The surface in question is a patchwork of helices, loops and short strands, mixing hydrophobic and charged side chains, on a bacterial YkgJ family cysteine cluster protein. The binder modelled against it is an 84-residue minibinder.

Target: MQKDILVFKDLENLFDLADRAVADVQKRYSKEVRCKKGCNDCCYAVFDISLIEALYIRHHFDSLGRKQRRAALNIAKKALKSWNNLATTQADLLSFARIRCPLLTDSGECACYKARPINCRTYGIPTVIDNKSHVCGLSGFEQGKTYPALNLEPLQRRLYELSVKLENKDKDLGKGRWPVAAALLGTIVYV

Starting design: NLNFSGLPTSPEGLKKLYKLMEEKDIAKEFKKAEKKYAKQRRKELEKEGYSEKEIEKILDREERGAAPFFDTRKKNALLAEAMQ

All structures and binding effects here are computed, and only experiments could confirm them. Each variant edits the working design, meaning the best binder so far, and is compared with it.

## T9S, D71Y and T72Q

Q: Do T9S, D71Y and T72Q together favour binding or disfavour it?

A: They strongly favour predicted binding, and this variant becomes the working design. The starting binder has no reliable placement. Now, in its third helix, Tyr71 lies against target Ile129, Asp130, Lys132 and His134, while Gln72 hydrogen-bonds to target Asn119 and meets Gln156. Binder Ser9, in a loop, makes no lasting contact. An aromatic ring plausibly suits this patch better than an acid beside target Asp130, but no edit can be credited alone.

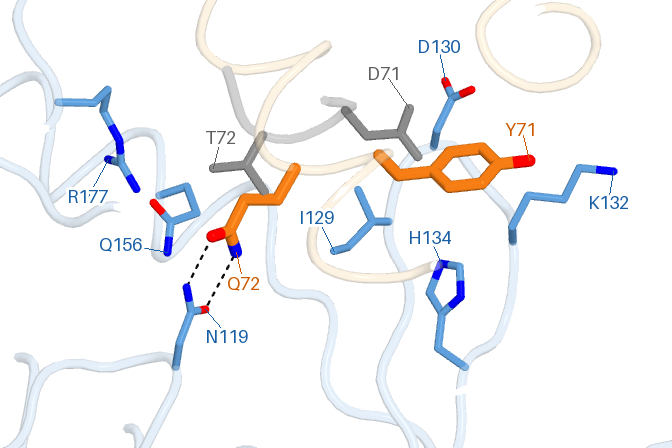
D71Y and T72Q near target Asn119, Ile129, His134 and Gln156, with old side chains gray, new ones orange and target residues blue. These views use one predicted model apiece and draw its polar contacts as dashes; the description keeps to bonds found in a majority of the models.

## L17K, F69W and F70L

Q: What do L17K, F69W and F70L do to binding?

A: They severely impair modelled binding, leaving no dependable placement. In the working design, Phe69 nestles among target Ala45, Phe47, Asn119 and Tyr123. Binder Phe70 makes a backbone hydrogen bond to target Ser95, and binder Leu17 has no stable contact. Tryptophan may fit the phenylalanine's site poorly, though the other edits could contribute.

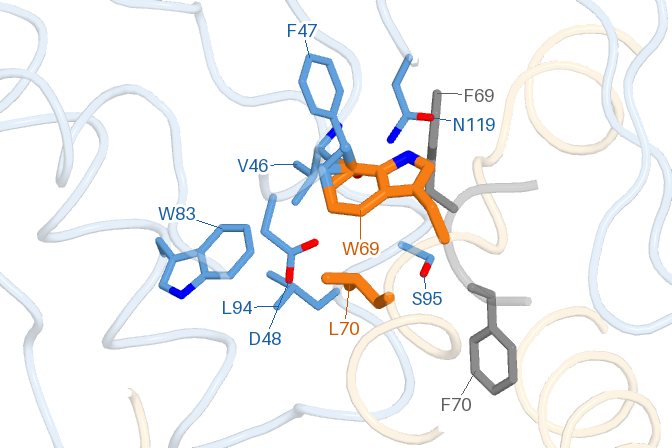
F69W and F70L beside target Phe47, Ser95 and Asn119.

## Y37L, A66Q and R73V

Q: Is it true, as my colleague thinks, that the Y37L, A66Q and R73V variant binds more poorly?

A: Yes, predicted binding is far poorer, and no convincing complex forms. Beforehand, binder Tyr37 and Ala66 both rest on target Phe96, while Arg73 forms a salt bridge with target Asp48, touches Leu94 and hydrogen-bonds to Ser95. Valine cannot supply those polar links, and glutamine may crowd the alanine's space, but the effects cannot be separated.

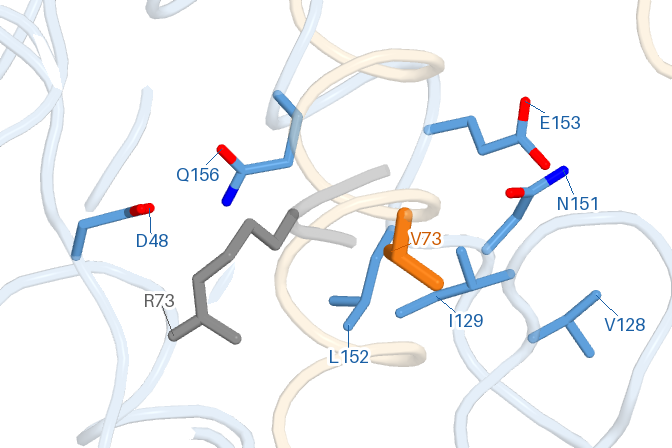
R73V, overlaid on the earlier design's pose, with target Asp48, Ile129 and Gln156.

## L7R, F69T and N76K

Q: Would you comment on whether L7R, F69T and N76K favour binding?

A: They heavily disfavour it in the model, which no longer places the binder reliably. Originally, binder Leu7 only grazes target Arg157, and Asn76 grazes target Asp48, Gln156 and Arg177. Losing the binder's Phe69 ring is a plausible cause, but so is bringing positive charges toward two target arginines.

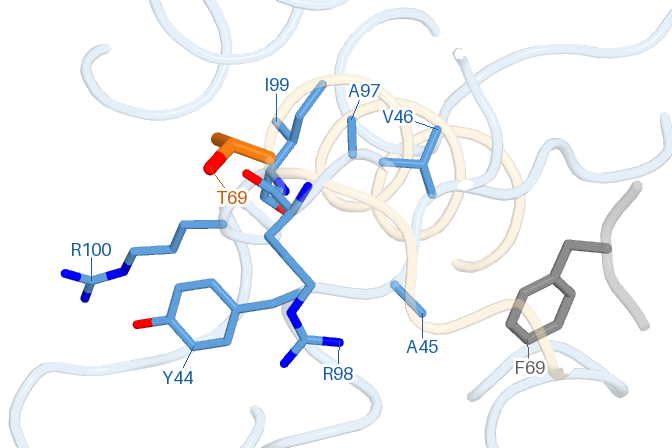
F69T, overlaid on the earlier design's pose, with target Tyr44, Ala45 and Val46.

## A67K

Q: Does A67K favour binding or disfavour it?

A: Neither, the prediction suggests, so it is not kept. Lysine leans on target His134, which alanine only brushes, and binder Phe70 settles against target Ser95. Meanwhile, binder Arg73 loses its salt bridge to target Asp48, so gains and losses may cancel.

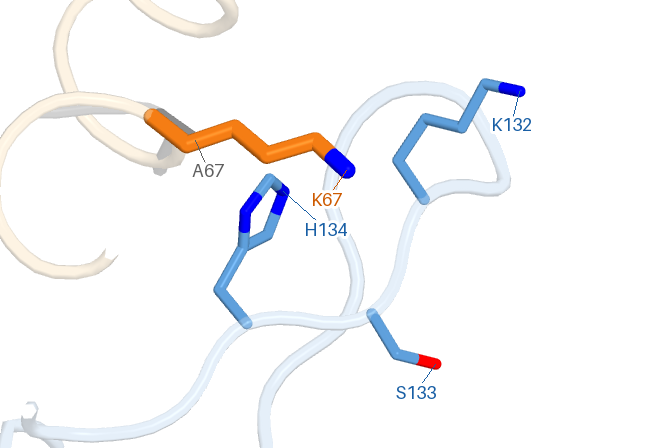
A67K beside target Lys132, Ser133 and His134.

## D60N

Q: Can you explain what D60N does to binding?

A: It leaves predicted binding essentially unchanged and is set aside. Aspartate skims target Gln143, and asparagine finds no regular partner, so this charge seems dispensable. Binder Phe70 again meets target Ser95, without evident benefit.

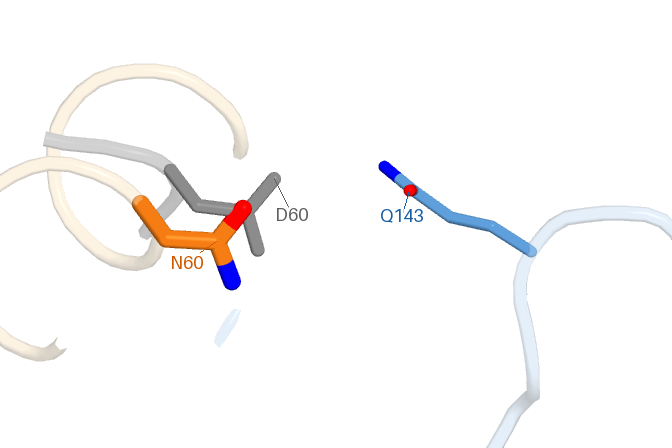
D60N with target Gln143.

## A33W

Q: My colleague suspects that A33W weakens binding. Do you agree?

A: Yes, computed binding drops sharply, and the binder's placement becomes uncertain. Ala33, in its second helix, sits against target Asp92. A methyl group needs little room, and the bulky indole probably cannot fit there.

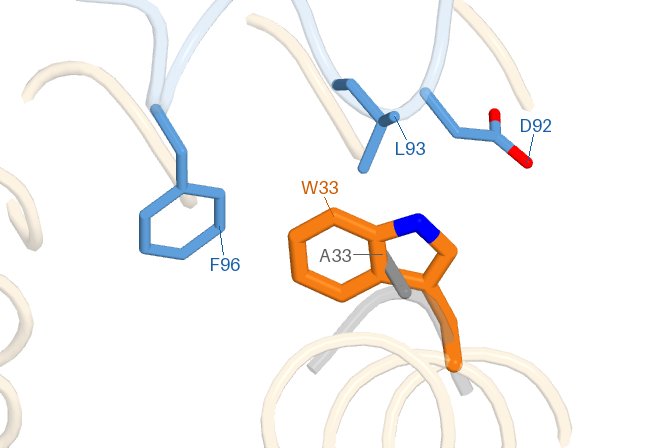
A33W with target Asp92, Leu93 and Phe96.

## M83F

Q: Would you say M83F favours or disfavours binding?

A: It does neither in the model, so methionine stays. Both side chains lie against target Tyr160, suggesting that a hydrophobic contact suffices and a ring adds little.

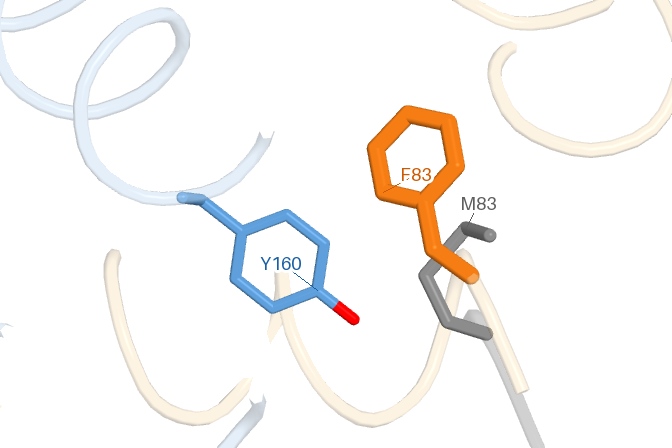
M83F beside target Tyr160.

## R61E

Q: Does R61E help binding or hinder it?

A: Neither, by prediction, and it is dropped. Glutamate contacts target Gly137 more fully than arginine does. As with A67K, binder Phe70 gains contact with target Ser95 while the salt bridge to target Asp48 disappears, perhaps an even trade.

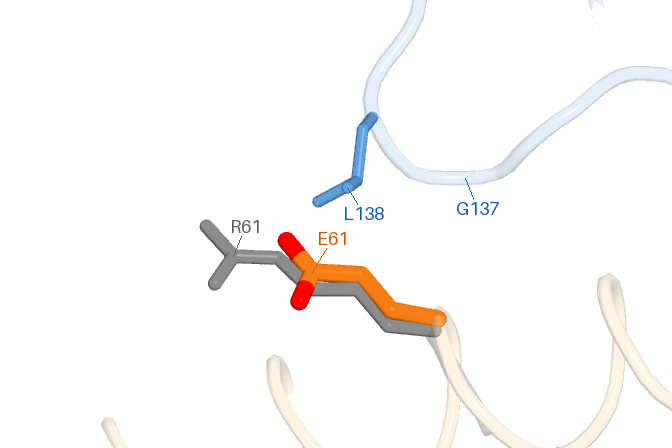
R61E near target Gly137 and Leu138.

## L7V

Q: What does L7V do to binding?

A: Expected binding stays about level, and leucine remains. The shorter valine gives up a glancing contact with target Arg157, which apparently contributes little.

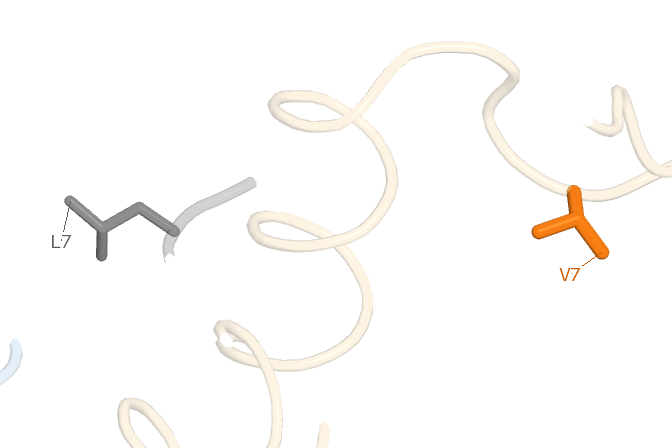
L7V, with the old binder overlaid on the new pose and no target residue near enough to draw.

## R64K

Q: Does the R64K variant bind more poorly, as my colleague believes?

A: No, it is predicted to bind more strongly and becomes the working design. Arginine hydrogen-bonds to target Gln143, whereas lysine rests against target Gly137. A slimmer side chain with the same charge may suit this target loop, though the contacts alone do not explain the gain.

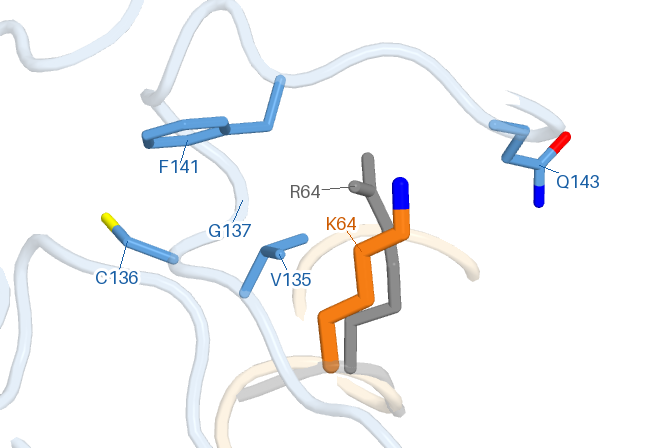
R64K near target Val135, Gly137 and Gln143.

## A27S

Q: Could you comment on whether A27S favours binding?

A: It makes no clear computed difference and is not adopted. Alanine lightly touches target Asp130 and Lys132, and serine only Lys132. The added hydroxyl seems to find no useful partner.

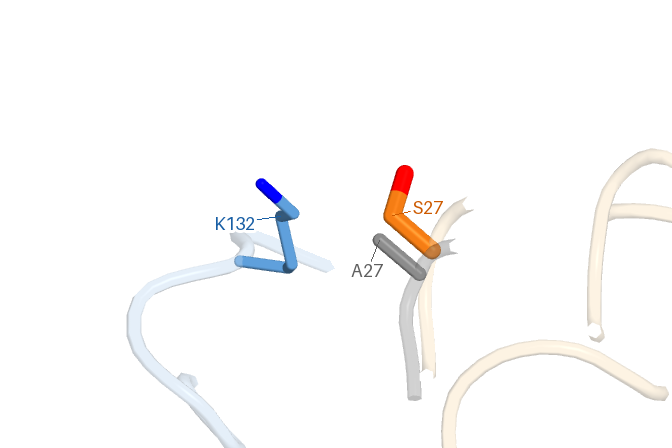
A27S near target Lys132.

## Q72Y

Q: Does Q72Y favour binding or disfavour it?

A: It greatly disfavours predicted binding. Glutamine's hydrogen bond to target Asn119 is lost, although tyrosine touches target Asn119 and Ile129 and hydrogen-bonds to Gln156 and Arg177. The binder shifts: its Phe69 reaches target Val46, but Arg73 loses its hydrogen bond to target Ser95, and Leu79 leaves target Tyr160. The larger ring seems to buy local contacts at the expense of the wider fit.

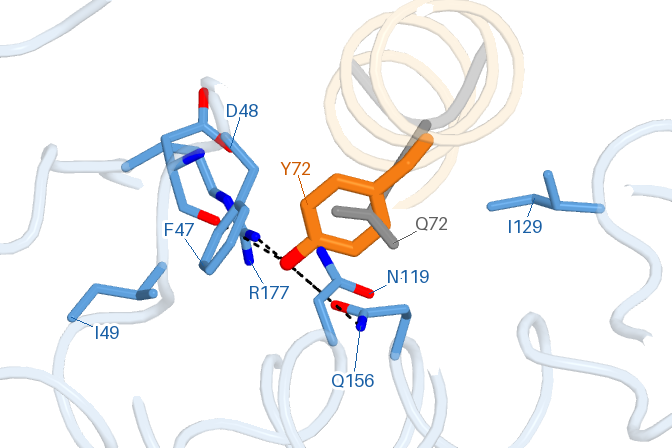
Q72Y among target Asn119, Ile129, Gln156 and Arg177.

## E34I

Q: How does E34I affect binding?

A: Modelled binding is much the same, so glutamate stays. Although the binder shifts, isoleucine only brushes target Phe96, as glutamate does. Extra hydrophobicity presumably offers little without closer contact.

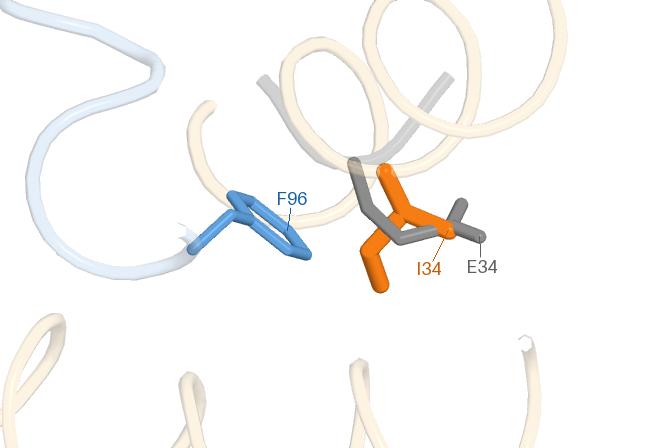
E34I near target Phe96.

## Q40F

Q: My colleague expects Q40F to weaken binding. What is your opinion?

A: The prediction agrees, by a wide margin. Glutamine grazes target Gln90 and Leu93, while phenylalanine holds no contact, though binder Ala33 gains one with target Phe96. This edge may prefer a polar group, but such small contact changes hardly explain the loss.

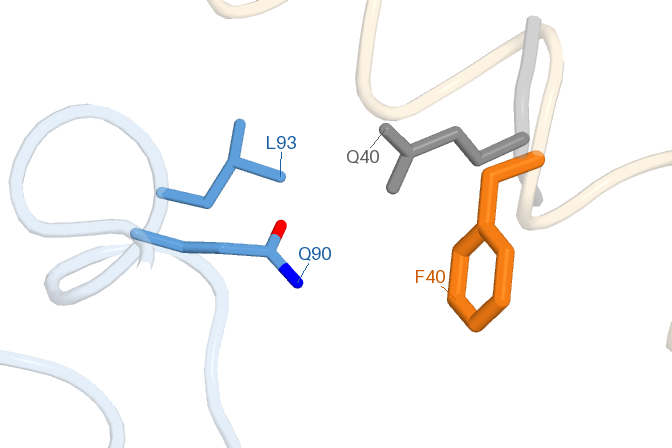
Q40F with target Gln90 and Leu93.

## I26L

Q: Would you judge I26L to favour or disfavour binding?

A: It is predicted to do neither and is not retained. Both isomers just reach target Asp130, so their branching seems unimportant. A new contact between binder Gln72 and target Ile129 brings no clear advantage.

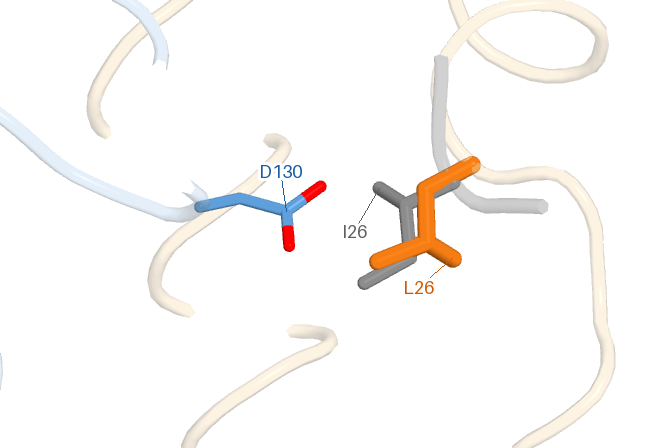
I26L near target Asp130.

## K75Y

Q: Does K75Y favour binding or disfavour it?

A: It favours computed binding and joins the working design. Lysine forms salt bridges with target Asp130 and Glu153. Tyrosine instead lies across target Ile129, Glu153 and Gln156 and hydrogen-bonds to Arg157. Because water competes for charged groups, a well-seated ring may be worth more than those bridges. Elsewhere, binder Ser9 gains a hydrogen bond to target Glu161, and binder Met21 and Glu63 reach target Asp130 and Phe96, respectively, while Lys64 leaves target Gly137.

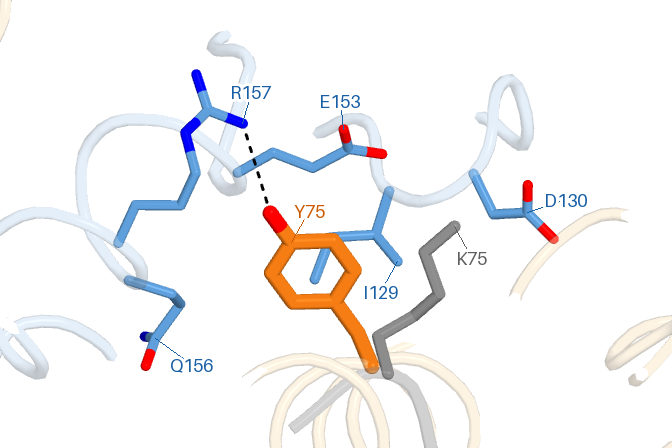
K75Y among target Ile129, Asp130, Glu153, Gln156 and Arg157.

## What the target wants

The best design overall carries T9S, R64K, D71Y, T72Q and K75Y. Its predicted binding far exceeds the starting design's, with a confidently modelled interface.

Final design: NLNFSGLPSSPEGLKKLYKLMEEKDIAKEFKKAEKKYAKQRRKELEKEGYSEKEIEKILDREEKGAAPFFYQRKYNALLAEAMQ

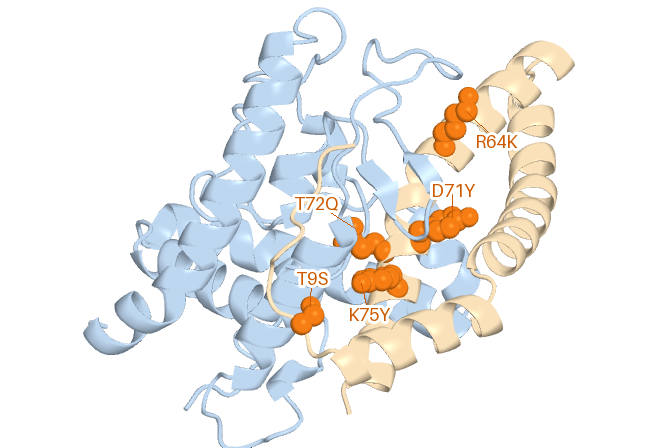
The final complex, with the target pale blue, the binder pale orange and side chains that differ from the start as orange spheres.

The predictions favour an interface centred on the binder's third helix. It presents Phe69 to the patch around target Phe47 and Tyr123, and Tyr71 and Tyr75 to the surface around target Ile129. Between these rings sit polar partners: Gln72 for target Asn119, and Arg73 for target Asp48 and Ser95, although two variants lose that salt bridge without clear cost. At binder position 64, lysine is preferred to arginine and ends up hydrogen-bonded to target Gln143.

Hydrophobic contacts surround this core. Binder Phe30, Tyr37 and Ala66 cover target Phe96, Leu2 and Phe4 meet target Leu150, and either methionine or phenylalanine at position 83 serves target Tyr160.

The predictions discourage bulky rings at binder positions 33, 40 and 72, favouring alanine at the first and glutamine at the others. They also caution against replacing Phe69 or Arg73, though only on evidence from combined edits. Added contacts appear useful only when the rest of the interface stays seated.